The target was a ZrgA family zinc uptake protein from Maricaulis sp.

Target sequence: MTFTALTAIALVTAAQSAHVHGHAEMAIAVESDGRLQIELTSPAYDFYGFEHAPRNDEQRATTETADATLRQGATLFSLIDGNCTFDTADVSRDQDDAHDEHHHDGHDHEDGHDHEAHHDHHAEHHHEDGHDHEDHHEHHAEHEGHEAEETHGNVRVTYSGRCAAPARISGIATTLFSAFPQLERVDGVFLSEQRQLAFELTPSQERARLPR

Starting minibinder: MTEEEKEKAALVERVAREVEELLEEHGATKELRKMAKFLLRVIQRPGTSLASINGLFSSFKAVVQ

Co-folded model of the target and the binder:
């Protein structure tokens, strides 16, 4: 019956996306019992050097390396004097919309699983296109794959952890700019039950002080 | 659905409504919208207690007001 009161929440969250290359957003929440949550969001370009799904082995390796770096929350973030540890990191990409496009809905397509060669390997020919039949309609899609258009994917990483001394946190520092040279700025917010701060980090200022 | 889960859902809905009202009343800067978005995600996560929801929301209100 009531477990869903979500409409207002969606409206607020939907109104706030901005997408600027080199600009990441960071948000930190620390509860009085020490529970830590960090959310990092940036255009995928800033982490991978491209915004589409990886198309070859080099791009897959780049994505895997970047994701492994992103999961190292304890290396990327320091909540100074908080004695914090990191438990999980979840990397999520907003390019999910794009895979519908890959099938070119165009088919109405539902036929959308590319080549019938799904696991192709052997002879991708065995398939009747049997799957989903993504098939296309005849169309004009053939020539425009990516006419130099930028995909609009963001990456969001959600970290969870715990600080043994949450009230002692005196500053926030990052190594993000060393890890991802495309980043030019991180706009951050910090919320705890008694303190809040909006701050900016850059390659020349990788640390923000939390006032007392 | 447990009673605690219903109480949390009601609190989350109320916070979301008050956040929207505060942003409309005080003018929603880019930074306030980011903080509001983050607050609403945090309070919905499993394990966030009613006390933490109220405390984080109170901290958010102090930024706005």
């Amino acid at each position: 019956m009531t477990f869903t009161a979500l409409t207002a929440i969606a409206l607020v969250t939907a109104a706030q996306s901005a997408h600027v290359h080199g600009h990441a957003e960071m948000a930190i929440a620390v509860e009085s019992d020490g529970r830590l949550q960090i959310e990092l969001t940036s255009p995928a370009y800033d982490f991978y050097g491209f915004e589409h799904a990886p198309r070859n082995d080099e791009q897959r390796a780049t994505t895997e390396t970047a994701d492994a770096t992103l999961r190292q929350g304890a290396t990327l973030f320091s909540l100074i004097d908080g004695n914090c540890t990191f438990d999980t990191a979840d990397v999520s990409r907003d390019q999910d919309d794009a895979h519908d496009e890959h099938h070119h809905d165009g088919h109405d397509h539902e036929d959308g699983h590319d080549h019938e060669a799904h696991h192709d390997h052997h002879a991708e020919h065995h398939h009747e296109d049997g799957h989903d039949h993504e098939d296309h309609h005849e169309h004009h899609a053939e020539h425009e794959g990516h006419e130099a258009e930028e995909t609009h994917g963001n990456v969001r990483v959600t970290y969870s952890g715990r600080c043994a001394a949450p009230a002692r946190i005196s500053g926030i520092a990052t190594t993000l700019f060393s890890a991802f040279p495309q980043l030019e700025r991180v706009d951050g917010v910090f919320l705890s039950e008694q303190r809040q701060l909006a701050f900016e980090l850059t390659p020349s200022q990788e640390r923000a002080r939390l006032p007392r | 659905m447990t009673e605690e889960e219903k109480e949390k859902a009601a609190l989350v809905e109320r916070v979301a409504r008050e956040v929207e009202e505060l942003l409309e009343e005080h003018g929603a800067t880019k930074e306030l919208r980011k903080m509001a978005k983050f607050l609403l995600r945090v309070i919905q996560r499993p394990g966030t207690s009613l006390a933490s929801i109220n405390g984080l929301f109170s901290s958010f209100k102090a930024v706005v007001q």

All structures were computed, so every binding effect below is a prediction rather than a measurement.

With the starting design as the template, p.Leu40Ile/p.Ser52Arg sharply lowered predicted affinity. Binder Leu40, in helix 2, had rested on target Val12, while Ser52, in helix 3, had hydrogen-bonded to target Glu31. The mutant could not be placed reliably on the target, leaving its contacts unknown, and neither swap was kept.

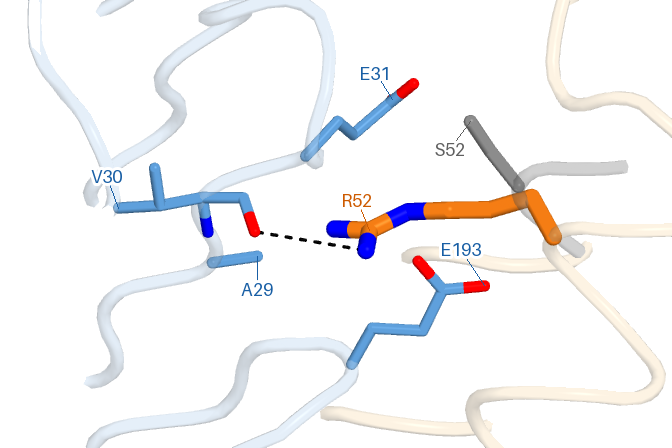
Binder p.Ser52Arg near target Ala29, Val30, Glu31 and Glu193, with the old side chain gray, the new one orange and target residues blue. Each close-up shows one of several predicted models, with close polar atoms joined by dashes; the text goes by what most predictions agree on, which may be fewer bonds.

For p.Gln44Met/p.Ser52Arg, expected affinity relative to the template fell steeply. Gln44, in binder helix 2, had touched target Ile9, and again no dependable pose emerged. Suspicion fell on the shared arginine, perhaps too bulky for the serine's site despite the acidic neighbor, but it was never tried alone.

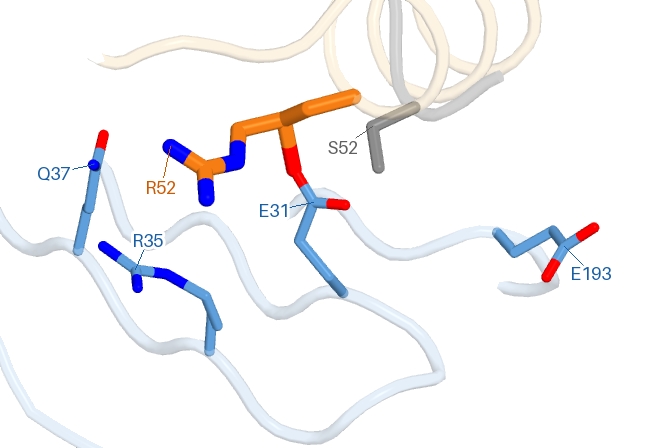
Binder p.Ser52Arg with target Glu31, Arg35, Gln37 and Glu193.

The binder was next modified through p.Ala16Phe/p.Val42Ala, and its computed affinity fell. Ala16, in helix 1, had met target Ile9, and Val42, in helix 2, had lain against target Ala29 and Gln37. Crowding at the first site or lost packing at the second was plausible, but the mutant's placement was too uncertain to tell.

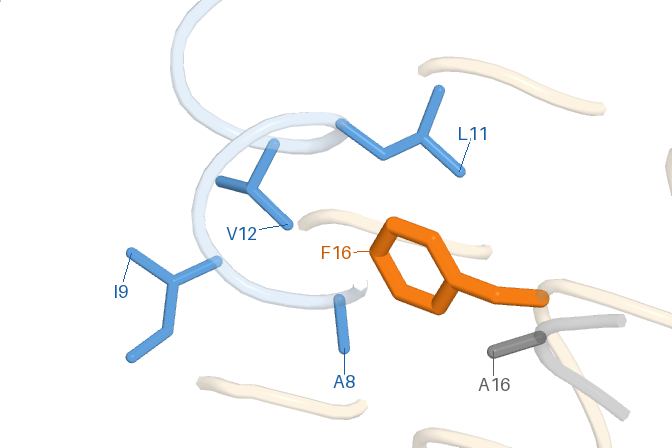
Binder p.Ala16Phe with target Ala8, Ile9, Leu11 and Val12.

The modeled effect of p.Val42Lys on binding was detrimental. The lysine retained contact with target Gln37 and formed a salt bridge to target Glu31, but it left target Ala29 and the binder shifted. The charge pair apparently did not make up for valine's compact nonpolar fit.

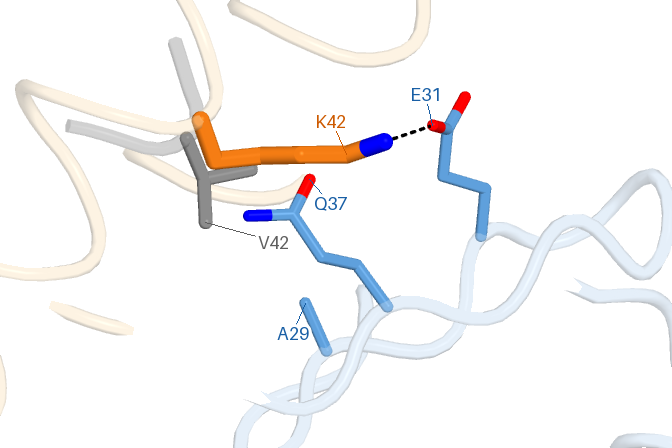
Binder p.Val42Lys with target Ala29, Glu31 and Gln37.

Compared with the template, p.Gly47Gln was predicted to preserve affinity. This binder loop position traded a backbone hydrogen bond to target Arg35 for packing against it. The pose moved, and binder Phe38 replaced Leu56 against target Leu191. These exchanges seemed to cancel, and the glycine stayed.

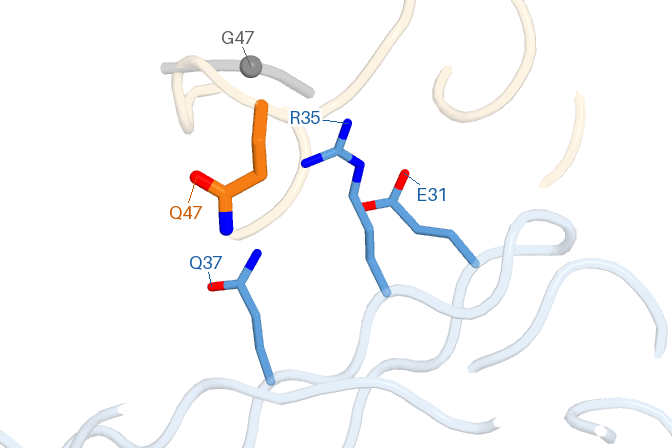
Binder p.Gly47Gln with target Glu31, Arg35 and Gln37.

The p.Ala51Leu/p.Leu56Ile change in helix 3 seemed to hurt predicted binding. Binder residue 51 only grazed target Glu193 in either form. Leu56 had sat on target Leu191 and Ser192, whereas Ile56, in a shifted pose, met target Glu193 and Gln196. Binder Ser59 also lost its hydrogen bond to the target Ser192 backbone. Position 56 looked the likelier cause, though it was not isolated.

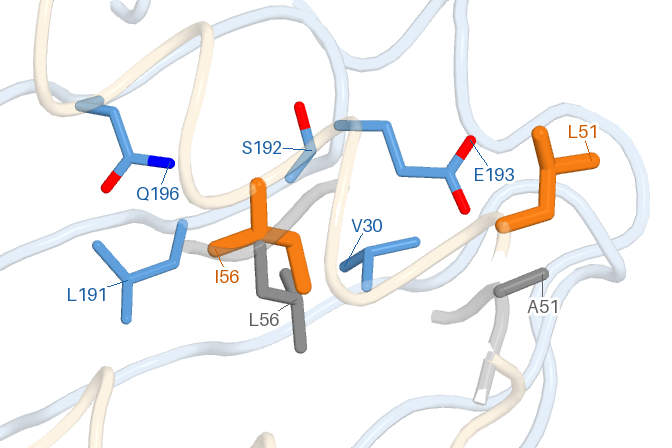
Binder p.Ala51Leu/p.Leu56Ile with target Leu191, Ser192, Glu193 and Gln196.

With the template as the baseline, p.Glu20Trp kept computed affinity about level. The glutamate in binder helix 1 had scarcely reached target Ala8, while tryptophan lay against target Phe3 and Leu11. This extra hydrophobic contact brought no evident benefit and was not carried forward.

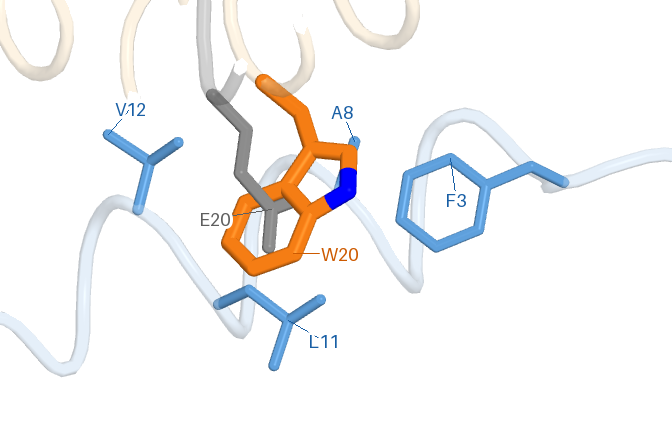
Binder p.Glu20Trp with target Phe3, Ala8, Leu11 and Val12.

For the p.Lys34Met/p.Ser59Gln mutant, predicted affinity rose greatly, and it became the template. In binder helix 2, Met34 gave up lysine's salt bridges to target Glu25 and Asp187 but packed against both, as well as Gly188 and Val189. Binder Lys30 took over the pairing with Asp187. In helix 3, Ser59 had hydrogen-bonded to target Ser192, Arg195 and Gln196; Gln59 instead bonded to the target Glu193 backbone and touched Gln194. Broader packing with a salt bridge preserved nearby may have explained the gain, but neither swap could be credited alone.

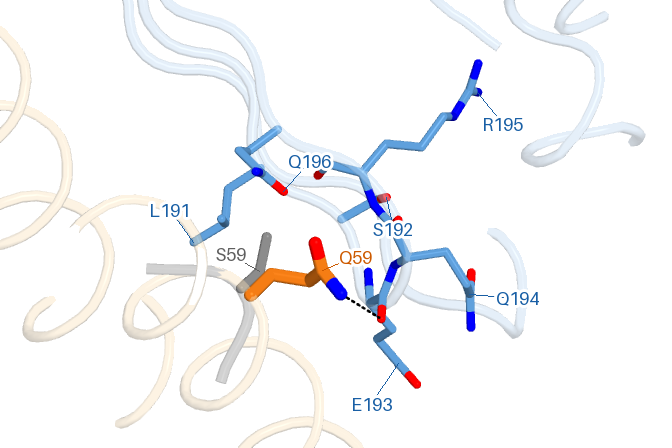
Binder p.Ser59Gln with target Leu191 through Gln196.

Through p.Glu20Lys/p.Leu56Lys the binder acquired two lysines, and its expected affinity held steady. Position 20, previously without a stable partner, reached target Leu11. Lys56 kept leucine's packing on target Leu191 and Ser192, left Glu193, and added a salt bridge to target Glu31 and a hydrogen bond to the target Val30 backbone. The cost of partly burying a charge may have offset these additions. The template stood.

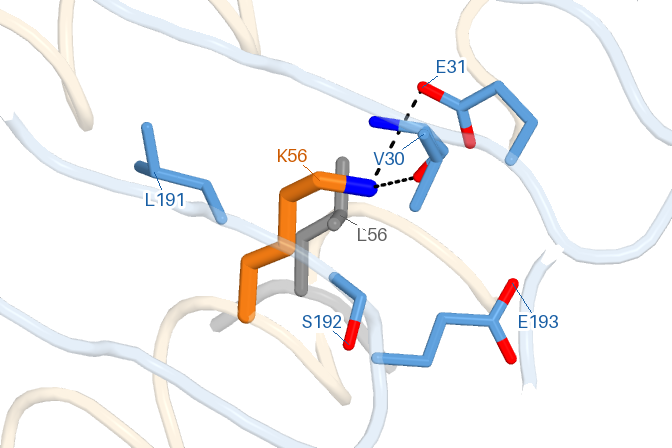
Binder p.Leu56Lys with target Val30, Glu31, Leu191 and Ser192.

The effect of p.Met34Glu/p.Arg45Ala on modeled binding was unfavorable. Binder Glu34 lost methionine's packing and put a negative charge beside target Glu25. In the binder loop, Ala45 hardly reached target Gln37, to which arginine had hydrogen-bonded. Either swap could have contributed, and both were dropped.

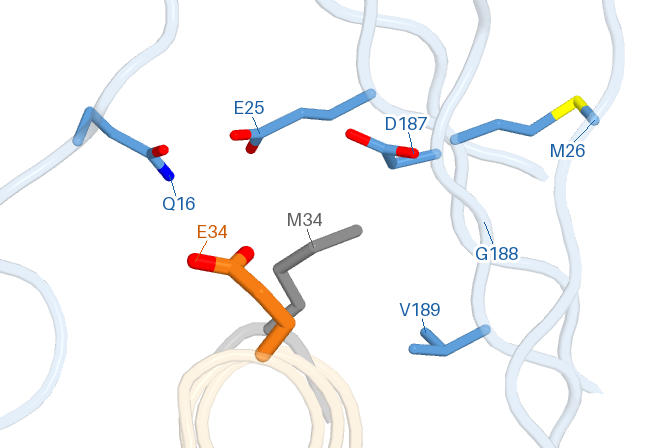
Binder p.Met34Glu with target Glu25, Asp187, Gly188 and Val189.

Against the template, p.Leu56Phe was predicted to enhance affinity, and it was carried forward. The ring kept leucine's contacts with target Leu191, Ser192 and Glu193 and extended to target Glu31, while a backbone hydrogen bond formed with target Gln196. Binder Thr48 replaced Ser52 as a hydrogen-bond partner of target Glu31. Lysine had reached that glutamate too, so the advantage probably lay in filling the site with a broad, uncharged side chain.

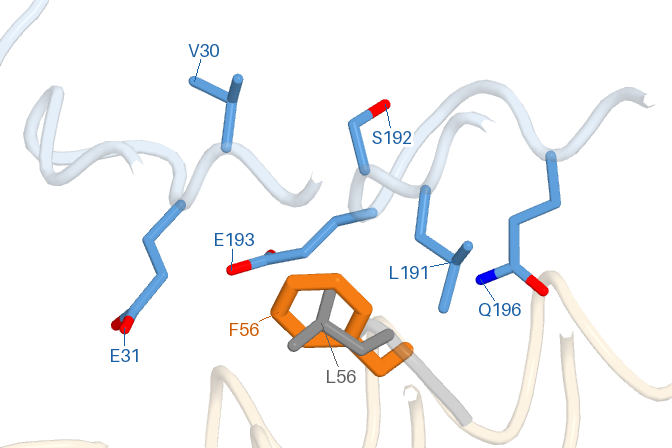
Binder p.Leu56Phe with target Glu31, Leu191, Ser192, Glu193 and Gln196.

The p.Met35Tyr/p.Arg41Asp change in helix 2 appeared to hurt computed binding badly. Binder Tyr35 stayed on target Val189 and Gln196 and hydrogen-bonded to the Leu197 backbone, but lost methionine's contact with Ala198. Binder Asp41 faced target Glu39 with a like charge where arginine had made a salt bridge. Repulsion was a reasonable explanation, although tyrosine's bulk could also have mattered.

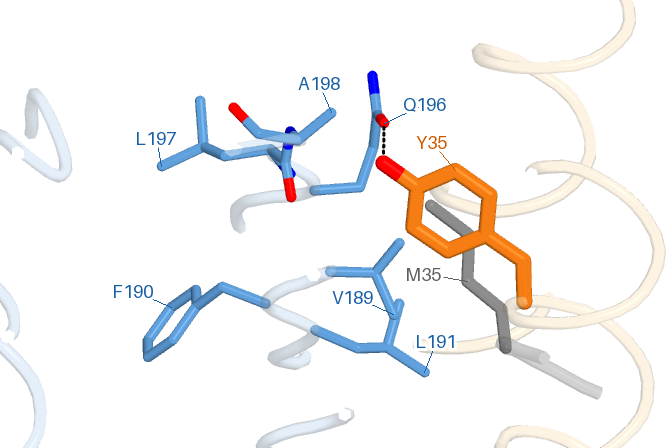
Binder p.Met35Tyr with target Val189, Gln196, Leu197 and Ala198.

With the same template as the baseline, p.Arg41His/p.Phe60Ser greatly lowered predicted affinity. Binder Arg41 had paired with target Glu39, and Phe60, in helix 3, had made a backbone hydrogen bond to target Gln196. A shorter, mostly neutral histidine would probably sustain that salt bridge poorly, but there was no trustworthy pose to confirm it.

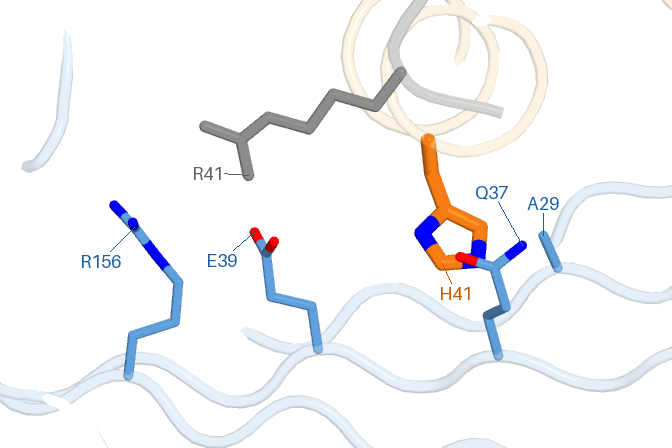
Binder p.Arg41His, overlaid on the earlier design's pose, with target Ala29, Gln37, Glu39 and Arg156.

For p.Arg45His/p.Phe60Ile, modeled affinity relative to the template fell. Binder His45 eased the like-charge approach to target Arg35 but lost the hydrogen bond to target Gln37, and neighboring Pro46 lost its backbone bond to target Arg35. Binder Ile60 exchanged the backbone bond to target Gln196 for packing on Leu191, which seemingly did not compensate for the loop's weaker hold.

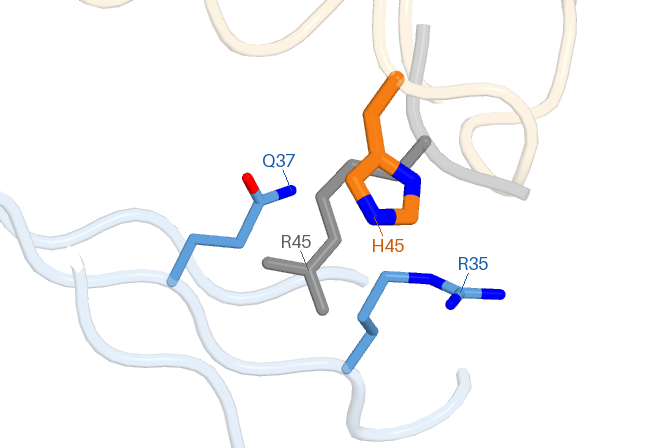
Binder p.Arg45His with target Arg35 and Gln37.

The binder was then altered through p.Phe38Leu/p.Val63Phe, and its predicted affinity rose, making this mutant the template. In helix 2, Leu38 remained on target Ala27, Ile28 and Ala29 but traded the polar Gln37 and Glu39 for Leu191. In helix 3, Phe63 covered target Gln196 and Ala198, where valine had only brushed Gln196. Better-matched packing at either site could have been responsible.

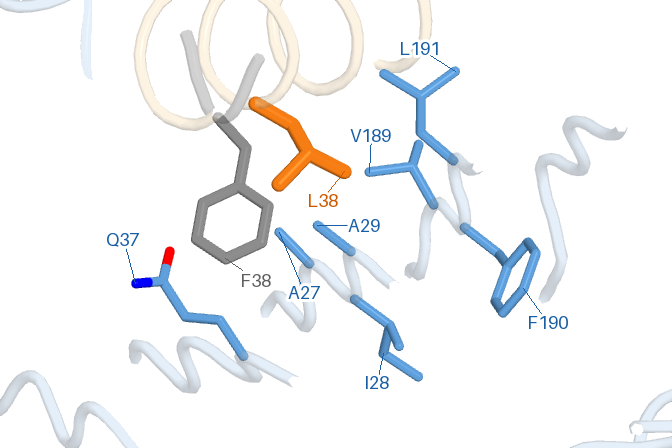
Binder p.Phe38Leu with target Ala27, Ile28, Ala29, Gln37 and Leu191.

The expected effect of p.Leu23Met/p.Lys37Tyr on binding was neutral. Residue 23, in binder helix 1, remained at the fringe of target Val12. In helix 2, Tyr37 replaced lysine's salt bridge to target Glu39 with a hydrogen bond, reached target Gln16 and removed a positive charge near target Arg156. The trade appeared even, and neither swap was retained.

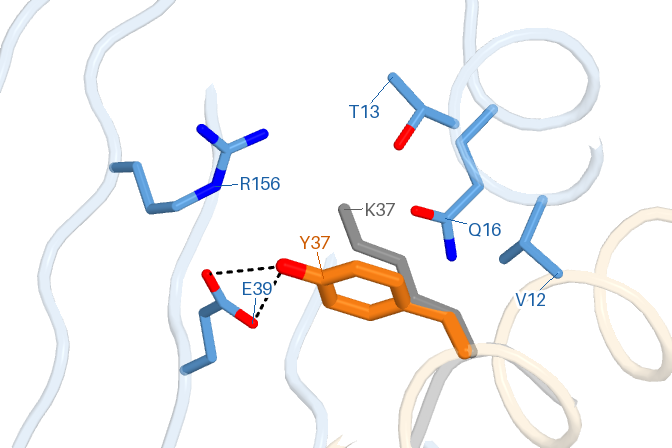
Binder p.Lys37Tyr with target Val12, Gln16, Glu39 and Arg156.

The best design carried p.Lys34Met/p.Phe38Leu/p.Leu56Phe/p.Ser59Gln/p.Val63Phe. It was predicted to bind far better than the start, with a confidently modeled interface.

Final sequence: MTEEEKEKAALVERVAREVEELLEEHGATKELRMMAKLLLRVIQRPGTSLASINGFFSQFKAFVQ

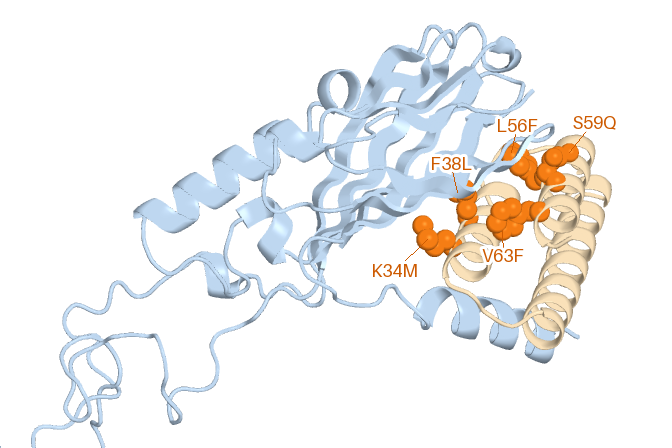
The whole final complex, with the target pale blue, the binder pale orange and side chains that differ from the start as orange spheres.

The predictions favored a nonpolar face on binder helix 2 against the target's strands: Met34 and Met35 around target Val189, Leu38 across target Ala27 to Ala29 and Leu191, and compact Val42 on target Ala29. In helix 3, they favored an aromatic ring at 56, between target Glu31 and Leu191 to Glu193, the only gain traced to a single swap. Polar Gln59 along the target's Glu193 loop and aromatic Phe63 over target Gln196 and Ala198 were each supported only as half of a pair, as were Met34 and Leu38.

Around that core, the preferred model matched the target's acids with positive side chains: binder Lys30 with target Glu25 and Asp187, binder Lys37 and Arg41 with target Glu39, and binder Arg45 with target Glu31. Of these, Lys37 appeared replaceable. The predictions argued against lysine at binder position 42 and, less directly because the swaps came in pairs, against acids at 34 or 41, arginine at 52, isoleucine at 56, and removing Arg41 or Arg45. Extra contact from binder position 20 to the target's N-terminal segment offered no predicted gain.